Designing a nanobody against an eL8/eL30/eS12/Gadd45 domain protein

The target is a ribosomal protein eL8/eL30/eS12/Gadd45 domain-containing protein from Lactobacillales, possibly just one domain of it: MIDQTQRALNLIGLSLKAGKLIMGEGLVLAALRQHKLHLVIVAADASDGTRRMLTSKSASYQTPIIEAFSKEAIDQALGRPRTILGVTDVGFAKRLIALLNTQGA

The starting nanobody, numbered sequentially along its chain: QVQLQESGGGLVQAGGSLTLSCAVSGLIFSIYTMGWFRQAPGKEREFVAAISMSGGTTYYTDSVKGRFTISRDNAKNTVFLQMNSLKPEDTAVYYCAAKLPFPGRSPRNPDDYDYWGQGTQVTVSS

This is the structural model for those sequences.
């Protein structure tokens, strides 16, 4: 049985393969400013400064942001130890938010 | 499980005030646009007010401007509607709703909202 966190990581992998995922602070900030992102994901173990900065920027651009996963979990799922991800597709963003909202019973 | 729970409705005389609250659970409240809608008997559900995820932008239907104030407290996962100078025409069931702020979706359009509360009755007597 795959839990919701693993389902979300699998979906992030699919979004990368579909060309719908941007990785890294510089590229994510640039895409955010261009209104290309529909979800920002920041690893829960990113620095406090990074998390606060991205939360502020995402609010300014009315873009949902979720703190989720670890750098290690992202590395295992994508082959890259990233702490900041941006989703450019509304469909993937909706599904990721639904998975990350949900708590197991 | 997502729940939106309205409270604060009741009977009030014209010119009076009420504060509605909507407590939200089961979603990441800080990323949703929150709205209030109302429905009088035999009428379509109509837009009342909405507030952006950060609280920086608010929207109101013309008939409530200057009388109603929407606000939110992201630490408490709660959205509020302060209703002043109430009129009998404000009598309705008031619904809290939540939507993601994706492009092409309007804070004023009920069809663009993802989650809805059960409603709270507001009755304004003349």
């Amino acid at each position: 049985m795959i839990d919701q966190t693993q389902r979300a990581l699998n979906l992030i992998g699919l979004s990368l393969k579909a060309g719908k995922l941007i990785m890294g602070e510089g590229l994510v900030l640039a895409a955010l400013r261009q209104h290309k992102l529909h979800l920002v994901i920041v690893a829960a173990d990113a620095s406090d400064g990074t998390r606060r900065m991205l939360t502020s920027k995402s609010a300014s651009y009315q873009t949902p942001i979720i703190e989720a996963f670890s750098k290690e979990a992202i590395d295992q799922a994508l082959g890259r130890p990233r702490t900041i991800l941006g989703v450019t597709d509304v469909g993937f963003a909706k599904r990721l938010i639904a998975l990350l909202n949900t708590q197991g019973a | 499980q997502v729940q939106l729970q309205e409270s604060g409705g009741g009977l009030v005389q014209a010119g009076g005030s009420l504060t509605l609250s909507c407590a939200v659970s089961g979603l990441i409240f800080s990323i949703y646009t929150m709205g209030w809608f109302r429905q009088a008997p035999g009428k379509e559900r109509e837009f009342v007010a909405a507030i952006s995820m950060s609280g920086g932008t608010t929207y109101y239907t013309d008939s409530v401007k200057g009388r109603f104030t929407i606000s939110r407290d992201n630490a408490k996962n709660t959205v509020f509607l302060q209703m002043n100078s109430l009129k009998p025409e404000d009598t309705a069931v008031y619904y809290c709703a939540a939507k993601l702020p994706f492009p092409g979706r309007s804070p004023r359009n009920p069809d663009d909202y993802d989650y809805w509360g059960q409603g709270t009755q507001v009755t304004v007597s003349s």

All structures and effects of sequence changes described here come from computer prediction, not from measurement.

What happens with Leu100→Met and Phe102→Arg in the binder's CDR3 loop? Leu100 rests on the target's Ile97, and Phe102 lies against its His38, Val90, Ala93 and Lys94. Predicted affinity falls sharply, and the binder has no reliable placement. Arginine may be a poor fit for a partly hydrophobic patch beside a positive lysine.

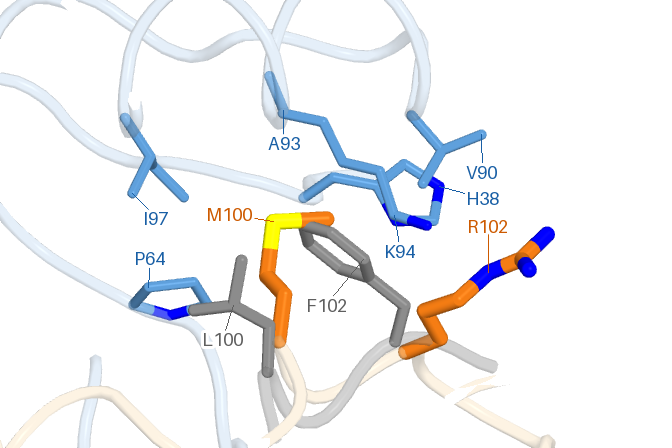
Phe102→Arg and Leu100→Met near the target's His38, Lys94 and Ile97, with old side chains gray, new ones orange and target residues blue. Throughout, dashed lines are the polar contacts of just the one model drawn; only those that persist from model to model count as bonds in the text.

How does the starting binder respond to Ile28→Gly, Met53→Ile, Phe102→Trp and Pro103→Leu? In CDR1, Ile28 meets the target's Ile66 and Asn101. In CDR2, Met53 covers target residues Ala59, Gln62, Thr63 and Pro64, while Phe102 and Pro103 share the target's His38. The modelled interaction gets much weaker, with no trustworthy arrangement. Disturbing all three loops probably costs too much packing.

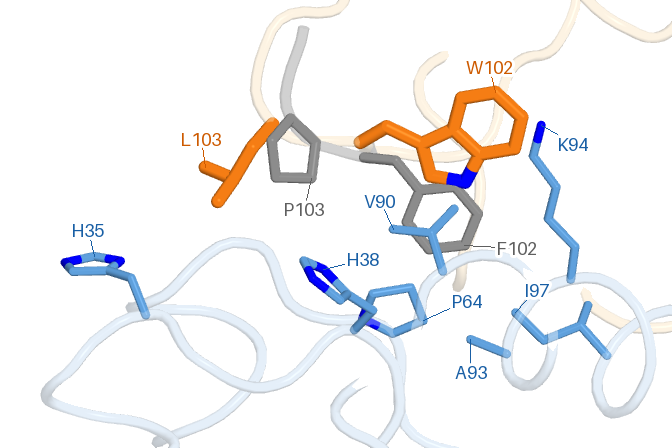
Phe102→Trp and Pro103→Leu, overlaid on the earlier pose, near the target's His38 and Val90.

What about Gly26→Asp, Tyr32→Asn, Pro101→Ile and Arg105→Met? The binder's Gly26 and Tyr32 graze the target's Asn101, and Tyr32 also brushes Ile97. Its Pro101 sits on the target's Pro64, and Arg105 has no steady partner. The set is predicted to destabilize the complex greatly, leaving its geometry uncertain. Losing the rigid proline could loosen CDR3.

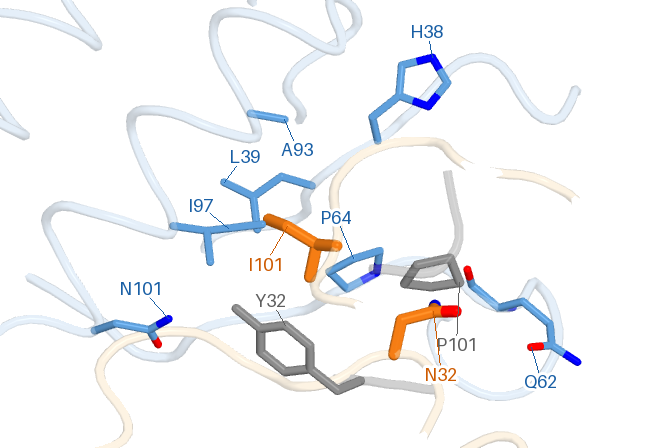
Pro101→Ile and Tyr32→Asn, overlaid on the earlier pose, near the target's Pro64 and Asn101.

What follows from Gly26→Lys, Ile28→Tyr, Tyr32→Arg and Ser52→Leu? The first three binder positions border the target's Asn101, which hydrogen-bonds to the backbone of Ile28, and Ser52 skims the target's Gln62. Predicted affinity drops steeply, and no clear binding position emerges. Added bulk and positive charge may disrupt the fit of CDR1.

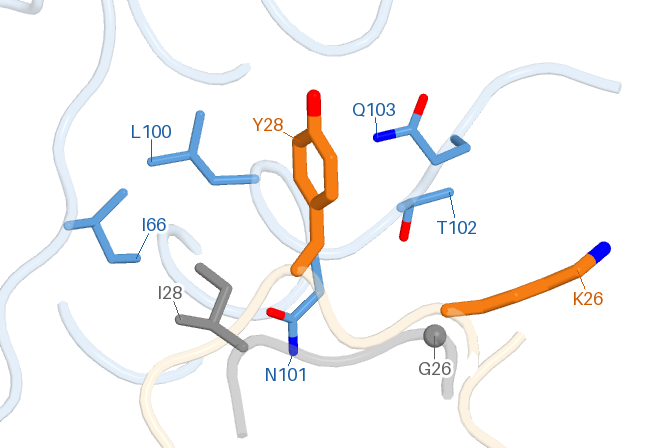
Ile28→Tyr and Gly26→Lys, overlaid on the earlier pose, near the target's Ile66 and Asn101.

How do Ile28→Glu, Ile31→Val, Pro101→Leu and Phe102→Tyr fare? The binder's two isoleucines share the target's Ile66, with Ile31 also reaching Pro64 and Ile97. Pro101 adjoins that same target proline, and Phe102 covers the patch around Val90. The modelled interaction weakens greatly, without a dependable pose. Placing a charge against hydrophobic Ile66 is one plausible cost.

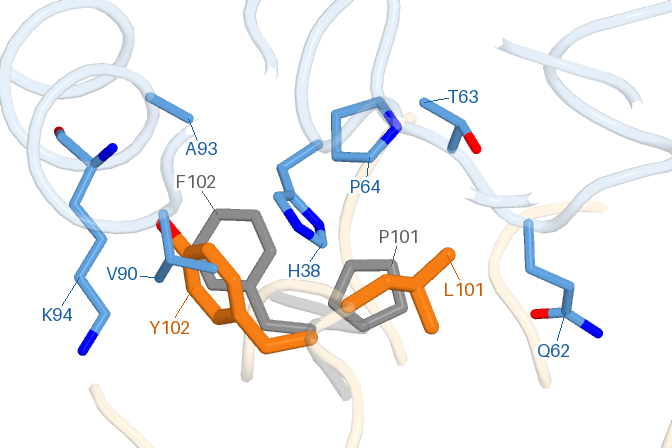
Phe102→Tyr and Pro101→Leu, overlaid on the earlier pose, near the target's His38 and Pro64.

What is the effect of Ile28→Trp, Ile31→Phe, Leu100→Phe and Phe102→Glu? These binder residues span the target's surface from Ile66 through Ile97 to Val90. Predicted affinity falls. The new Trp28 adds contacts with the target's Ile97 and Leu100 but loses the backbone hydrogen bond, while Phe31 keeps the old partners. Phe100 spreads over the patch that Phe102 held, and Glu102 retains only His38. The binder's Pro103 shifts from the target's His38 to His35, and its Asp114 forms a salt bridge with Lys94. These additions apparently cannot make up for the original fit.

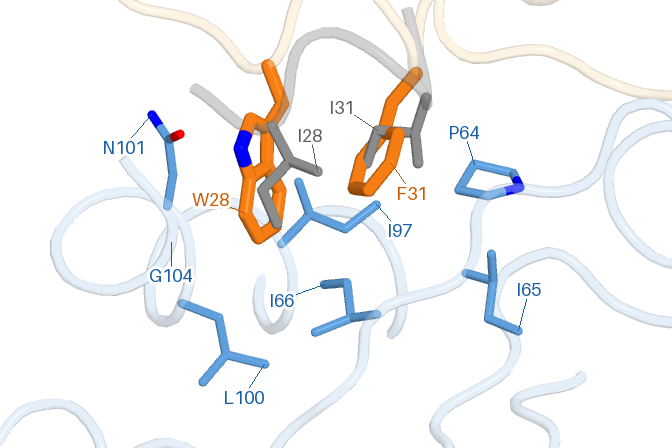
Ile28→Trp and Ile31→Phe near the target's Pro64, Ile66, Ile97 and Asn101.

Where do Ile31→Met, Pro101→Lys, Phe102→Tyr and Pro103→Val lead? The first two binder residues touch the target's Pro64, and the other two its His38. The complex is predicted to be far less stable, and its structure is unresolved. Both prolines may be needed to hold the ring between them in place.

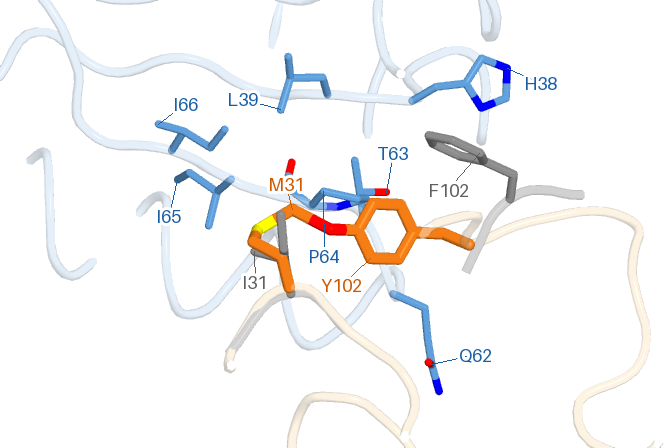
Phe102→Tyr and Ile31→Met, overlaid on the earlier pose, near the target's His38, Pro64 and Ile66.

What if the binder takes Ile28→Tyr and Leu100→Met? The old side chains lean on the target's Ile66 and Ile97, respectively, and Ile28 also meets Asn101. The modelled interaction becomes far weaker, with no convincing placement. Both new residues can pack on nonpolar surfaces, so shape may matter as much as hydrophobicity.

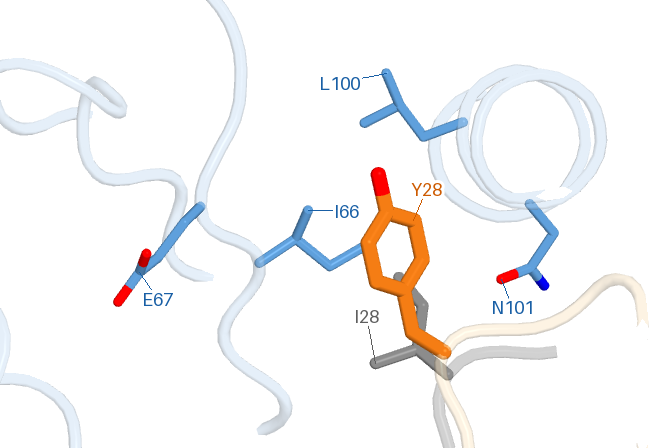
Ile28→Tyr near the target's Ile66, Leu100 and Asn101.

How does the pair Ile31→Leu and Phe102→Leu do? The binder's Ile31 lies across the target's Pro64, Ile66 and Ile97, and Phe102 reaches from His38 to Lys94. A large fall in predicted affinity follows, and the pose is uncertain. Leucine remains hydrophobic, but it branches differently from isoleucine and lacks phenylalanine's flat face, either of which could spoil the fit.

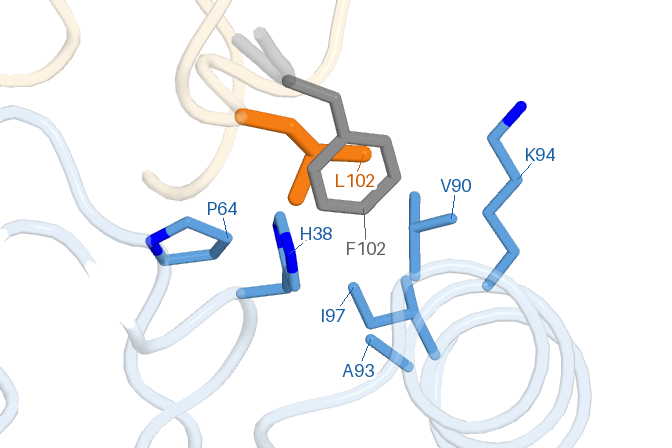
Phe102→Leu near the target's His38, Val90, Ala93 and Lys94.

What comes of Leu27→Phe and Ile28→Leu? The binder's Leu27 only brushes the target's Asn101, whereas Ile28 presses on both Asn101 and Ile66. The pair is predicted to destabilize the complex severely, with no well-defined arrangement. This stretch of CDR1 may be sensitive even to modest reshaping.

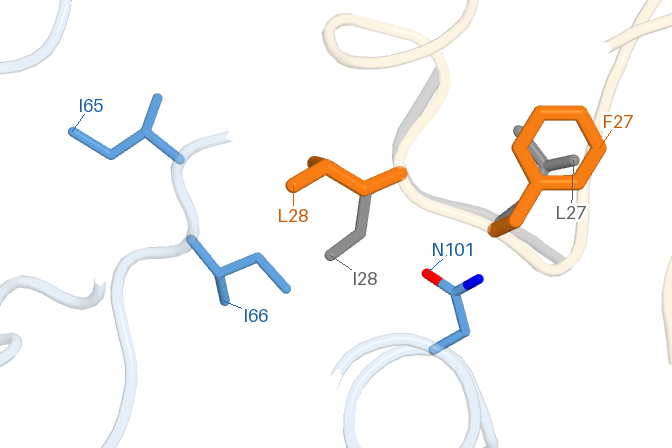
Ile28→Leu and Leu27→Phe, overlaid on the earlier pose, near the target's Ile66 and Asn101.

And Leu27→Phe with Leu100→Thr? The binder's Leu27 has just that light touch on the target's Asn101, and its Leu100 contacts Ile97. The modelled interaction is again much weaker and the placement unreliable. Smaller, more polar threonine may cover Ile97 poorly, although Leu27→Phe, shared with the previous design, could also be responsible.

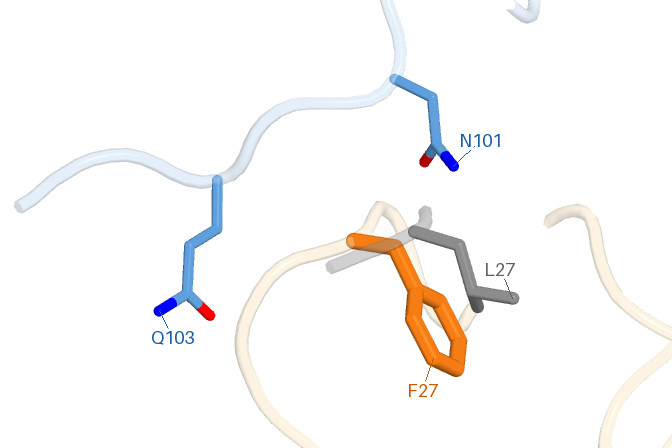
Leu27→Phe near the target's Asn101 and Gln103.

What do Lys99→Ile, Arg105→Ser, Pro110→Ala and Asp111→Glu do? None of these CDR3 residues touches the target steadily. Predicted affinity rises, and this becomes the best design so far, carrying all four changes forward. The new residues have no steady target contacts either, but the binder's Ile28 now also reaches the target's Leu100. The effect is probably indirect, perhaps through loop shape or reduced positive charge, and no single change can be credited.

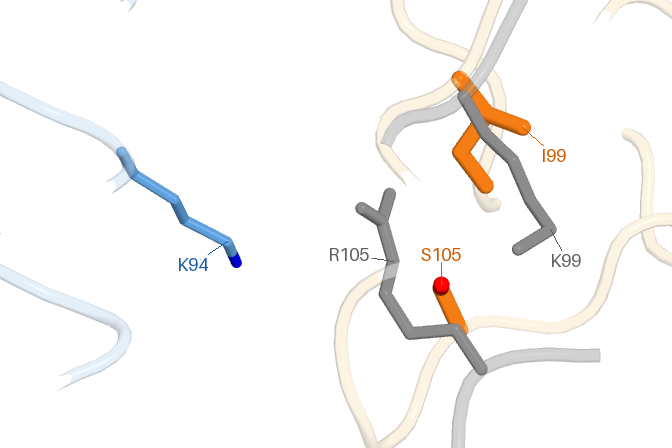
Arg105→Ser and Lys99→Ile, shown with the target's Lys94.

On this background, what happens with Leu27→Tyr, Ile28→Asn, Met53→Phe and Thr57→Ser? The binder's Leu27 now rests on the target's Asn101, and Ile28 on its Ile66, Leu100 and Asn101. Met53 spans target residues Gln62 to Pro64, and Thr57 grazes Gln62. Predicted affinity falls far below that of the best design so far, with no credible pose. Polar asparagine probably suits the nonpolar surroundings of position 28 poorly.

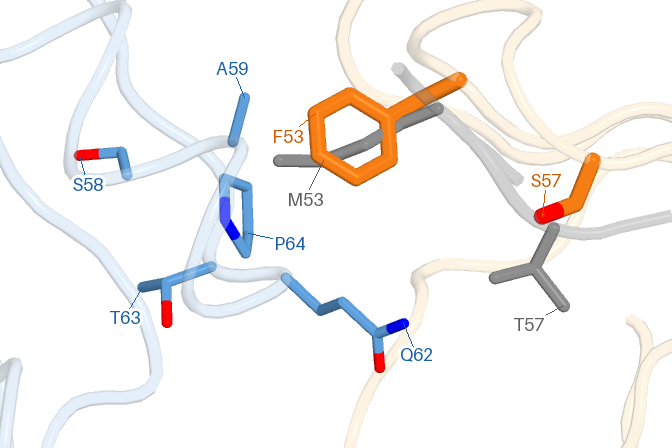
Met53→Phe and Thr57→Ser near the target's Gln62, Thr63 and Pro64.

How do Tyr32→Leu and Ser52→Lys compare? In the best design so far, Tyr32 hydrogen-bonds to the target's Asn101 and Ser52 lightly touches its Gln62. The changes are predicted to destabilize the complex strongly, leaving the binder's position in doubt. Leucine's side chain cannot form hydrogen bonds, which may explain part of the loss.

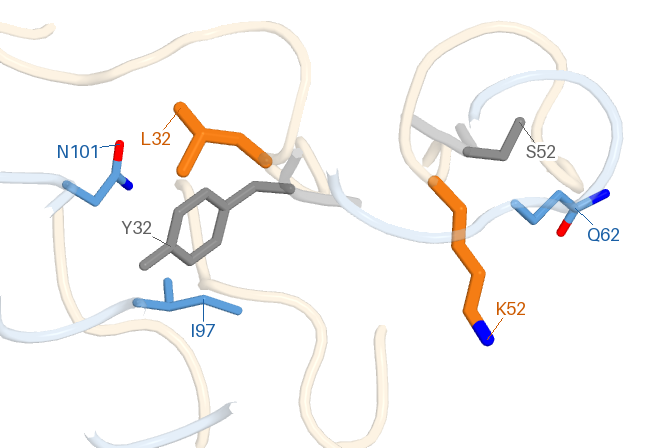
Tyr32→Leu and Ser52→Lys near the target's Gln62, Ile97 and Asn101.

What results from Leu27→Tyr and Ile28→Leu? Both binder residues lie against the target's Asn101, and Ile28 also meets its Ile66 and Leu100. The modelled interaction weakens sharply. Tyr27 gains a backbone hydrogen bond to Asn101 and touches the target's Gly104, while Leu28 keeps its own bond but loses the target's Leu100. Elsewhere, the binder's Ile31 lets go of Ile66 and Met53 of Gln62. A local gain seems to come at the expense of packing across the interface.

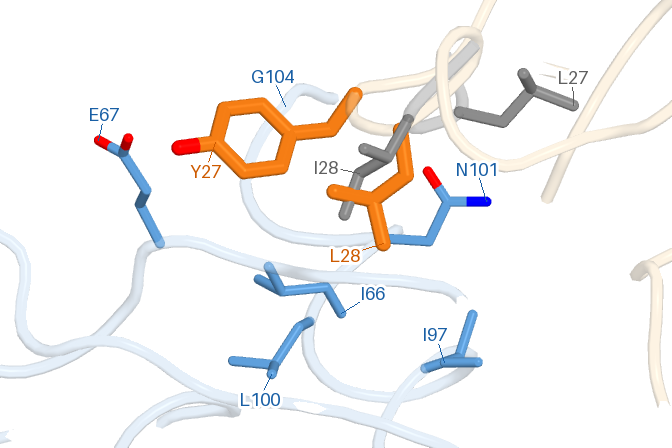
Ile28→Leu and Leu27→Tyr near the target's Ile66, Leu100, Asn101 and Gly104.

What about Ile31→Trp, Tyr32→Asn, Met53→Ser and Phe102→Tyr? The binder's Ile31 and Met53 flank the target's Pro64, Tyr32 bonds to Asn101, and Phe102 covers the Val90 patch. Predicted affinity drops a long way, and no pose can be trusted. Tryptophan may crowd the interface while serine leaves a gap, though the causes cannot be separated.

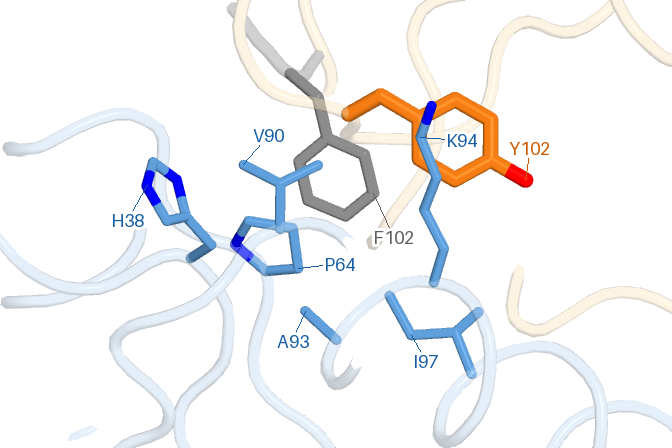
Phe102→Tyr, overlaid on the earlier pose, near the target's His38, Val90 and Lys94.

How do Ser52→Gln and Ile99→Val fare? The binder's Ser52 makes only glancing contact with the target's Gln62, and Ile99 has no steady target partner. The pair is predicted to stabilize the complex, and both changes carry forward into a new best design so far. Gln52 lies against Gln62, which also gains backbone hydrogen bonds with the binder's Met53 and Ser54. The longer, neutral polar side chain plausibly helps seat CDR2, although Val99, still without steady target contact, could contribute indirectly.

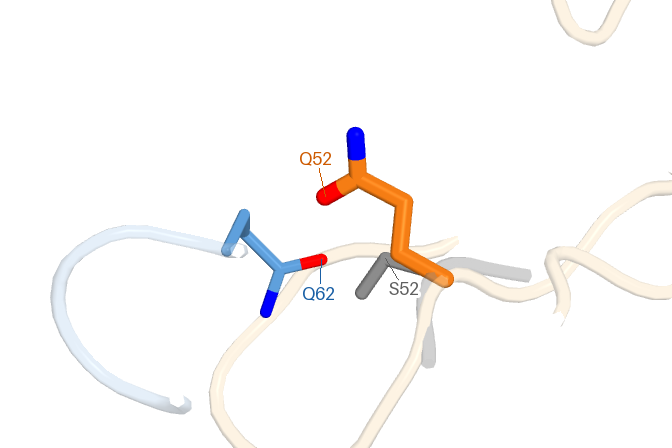
Ser52→Gln beside the target's Gln62.

What is the effect of Ser54→Asp and Gly55→Asp? The binder's Ser54 makes one of those backbone bonds to the target's Gln62, and Gly55 skims Ala59 and Gln62. The modelled interaction gets far weaker, with no reliable arrangement. Adjacent negative charges, or the loss of flexible glycine, may distort this CDR2 turn.

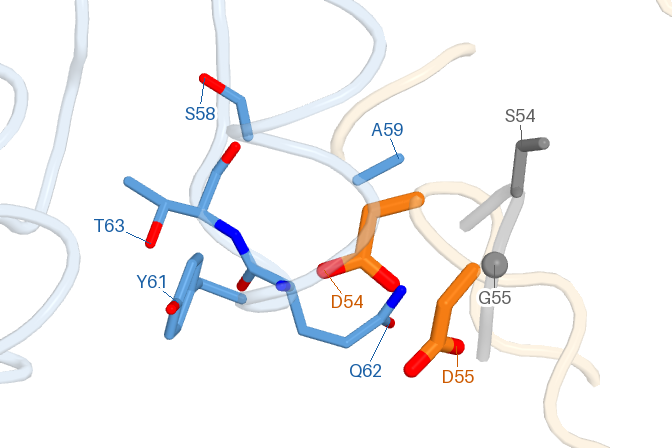
Ser54→Asp and Gly55→Asp, overlaid on the earlier pose, near the target's Ala59 and Gln62.

The best design overall differs from the start by Ser52→Gln, Lys99→Val, Arg105→Ser, Pro110→Ala and Asp111→Glu. Its predicted affinity is much higher than the starting binder's, and its modelled interface is moderately confident.

Its sequence is: QVQLQESGGGLVQAGGSLTLSCAVSGLIFSIYTMGWFRQAPGKEREFVAAIQMSGGTTYYTDSVKGRFTISRDNAKNTVFLQMNSLKPEDTAVYYCAAVLPFPGSSPRNAEDYDYWGQGTQVTVSS

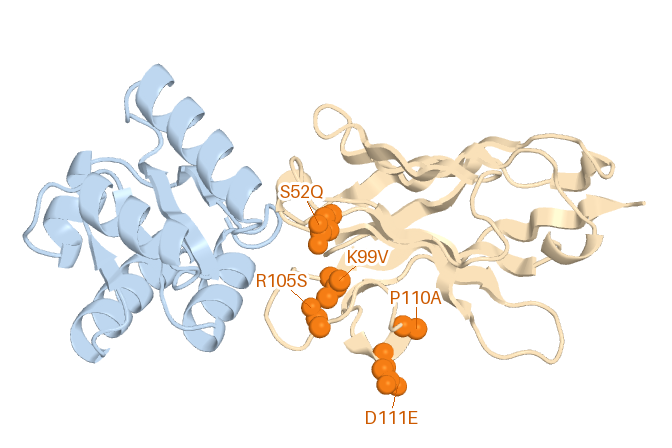
The whole final complex, with the target pale blue, the binder pale orange and side chains that differ from the start as orange spheres.

The predictions favor a binder that closely fits the target's hydrophobic surface. The binder's Ile28, Ile31 and Leu100 supply branched nonpolar side chains for the target's Pro64, Ile66, Ile97 and Leu100. Phe102, framed by Pro101 and Pro103, lays an aromatic ring against the target's His38, Val90, Ala93 and Lys94. At the polar edges, the target's Asn101 bonds to Tyr32 and the backbone of Ile28. The target's Gln62 is met by neutral Gln52 and the backbones of Met53 and Ser54, with flexible Met53 extending over Thr63 and Pro64.

The predictions argue against adding charge or bulk to the hydrophobic core, making even conservative swaps there, or placing aspartates at binder positions 54 and 55. Because changes always came in groups, these lessons about individual positions remain inferences. Both predicted gains came from keeping the core residues and adjusting the CDR2 rim or CDR3 positions outside the contact surface.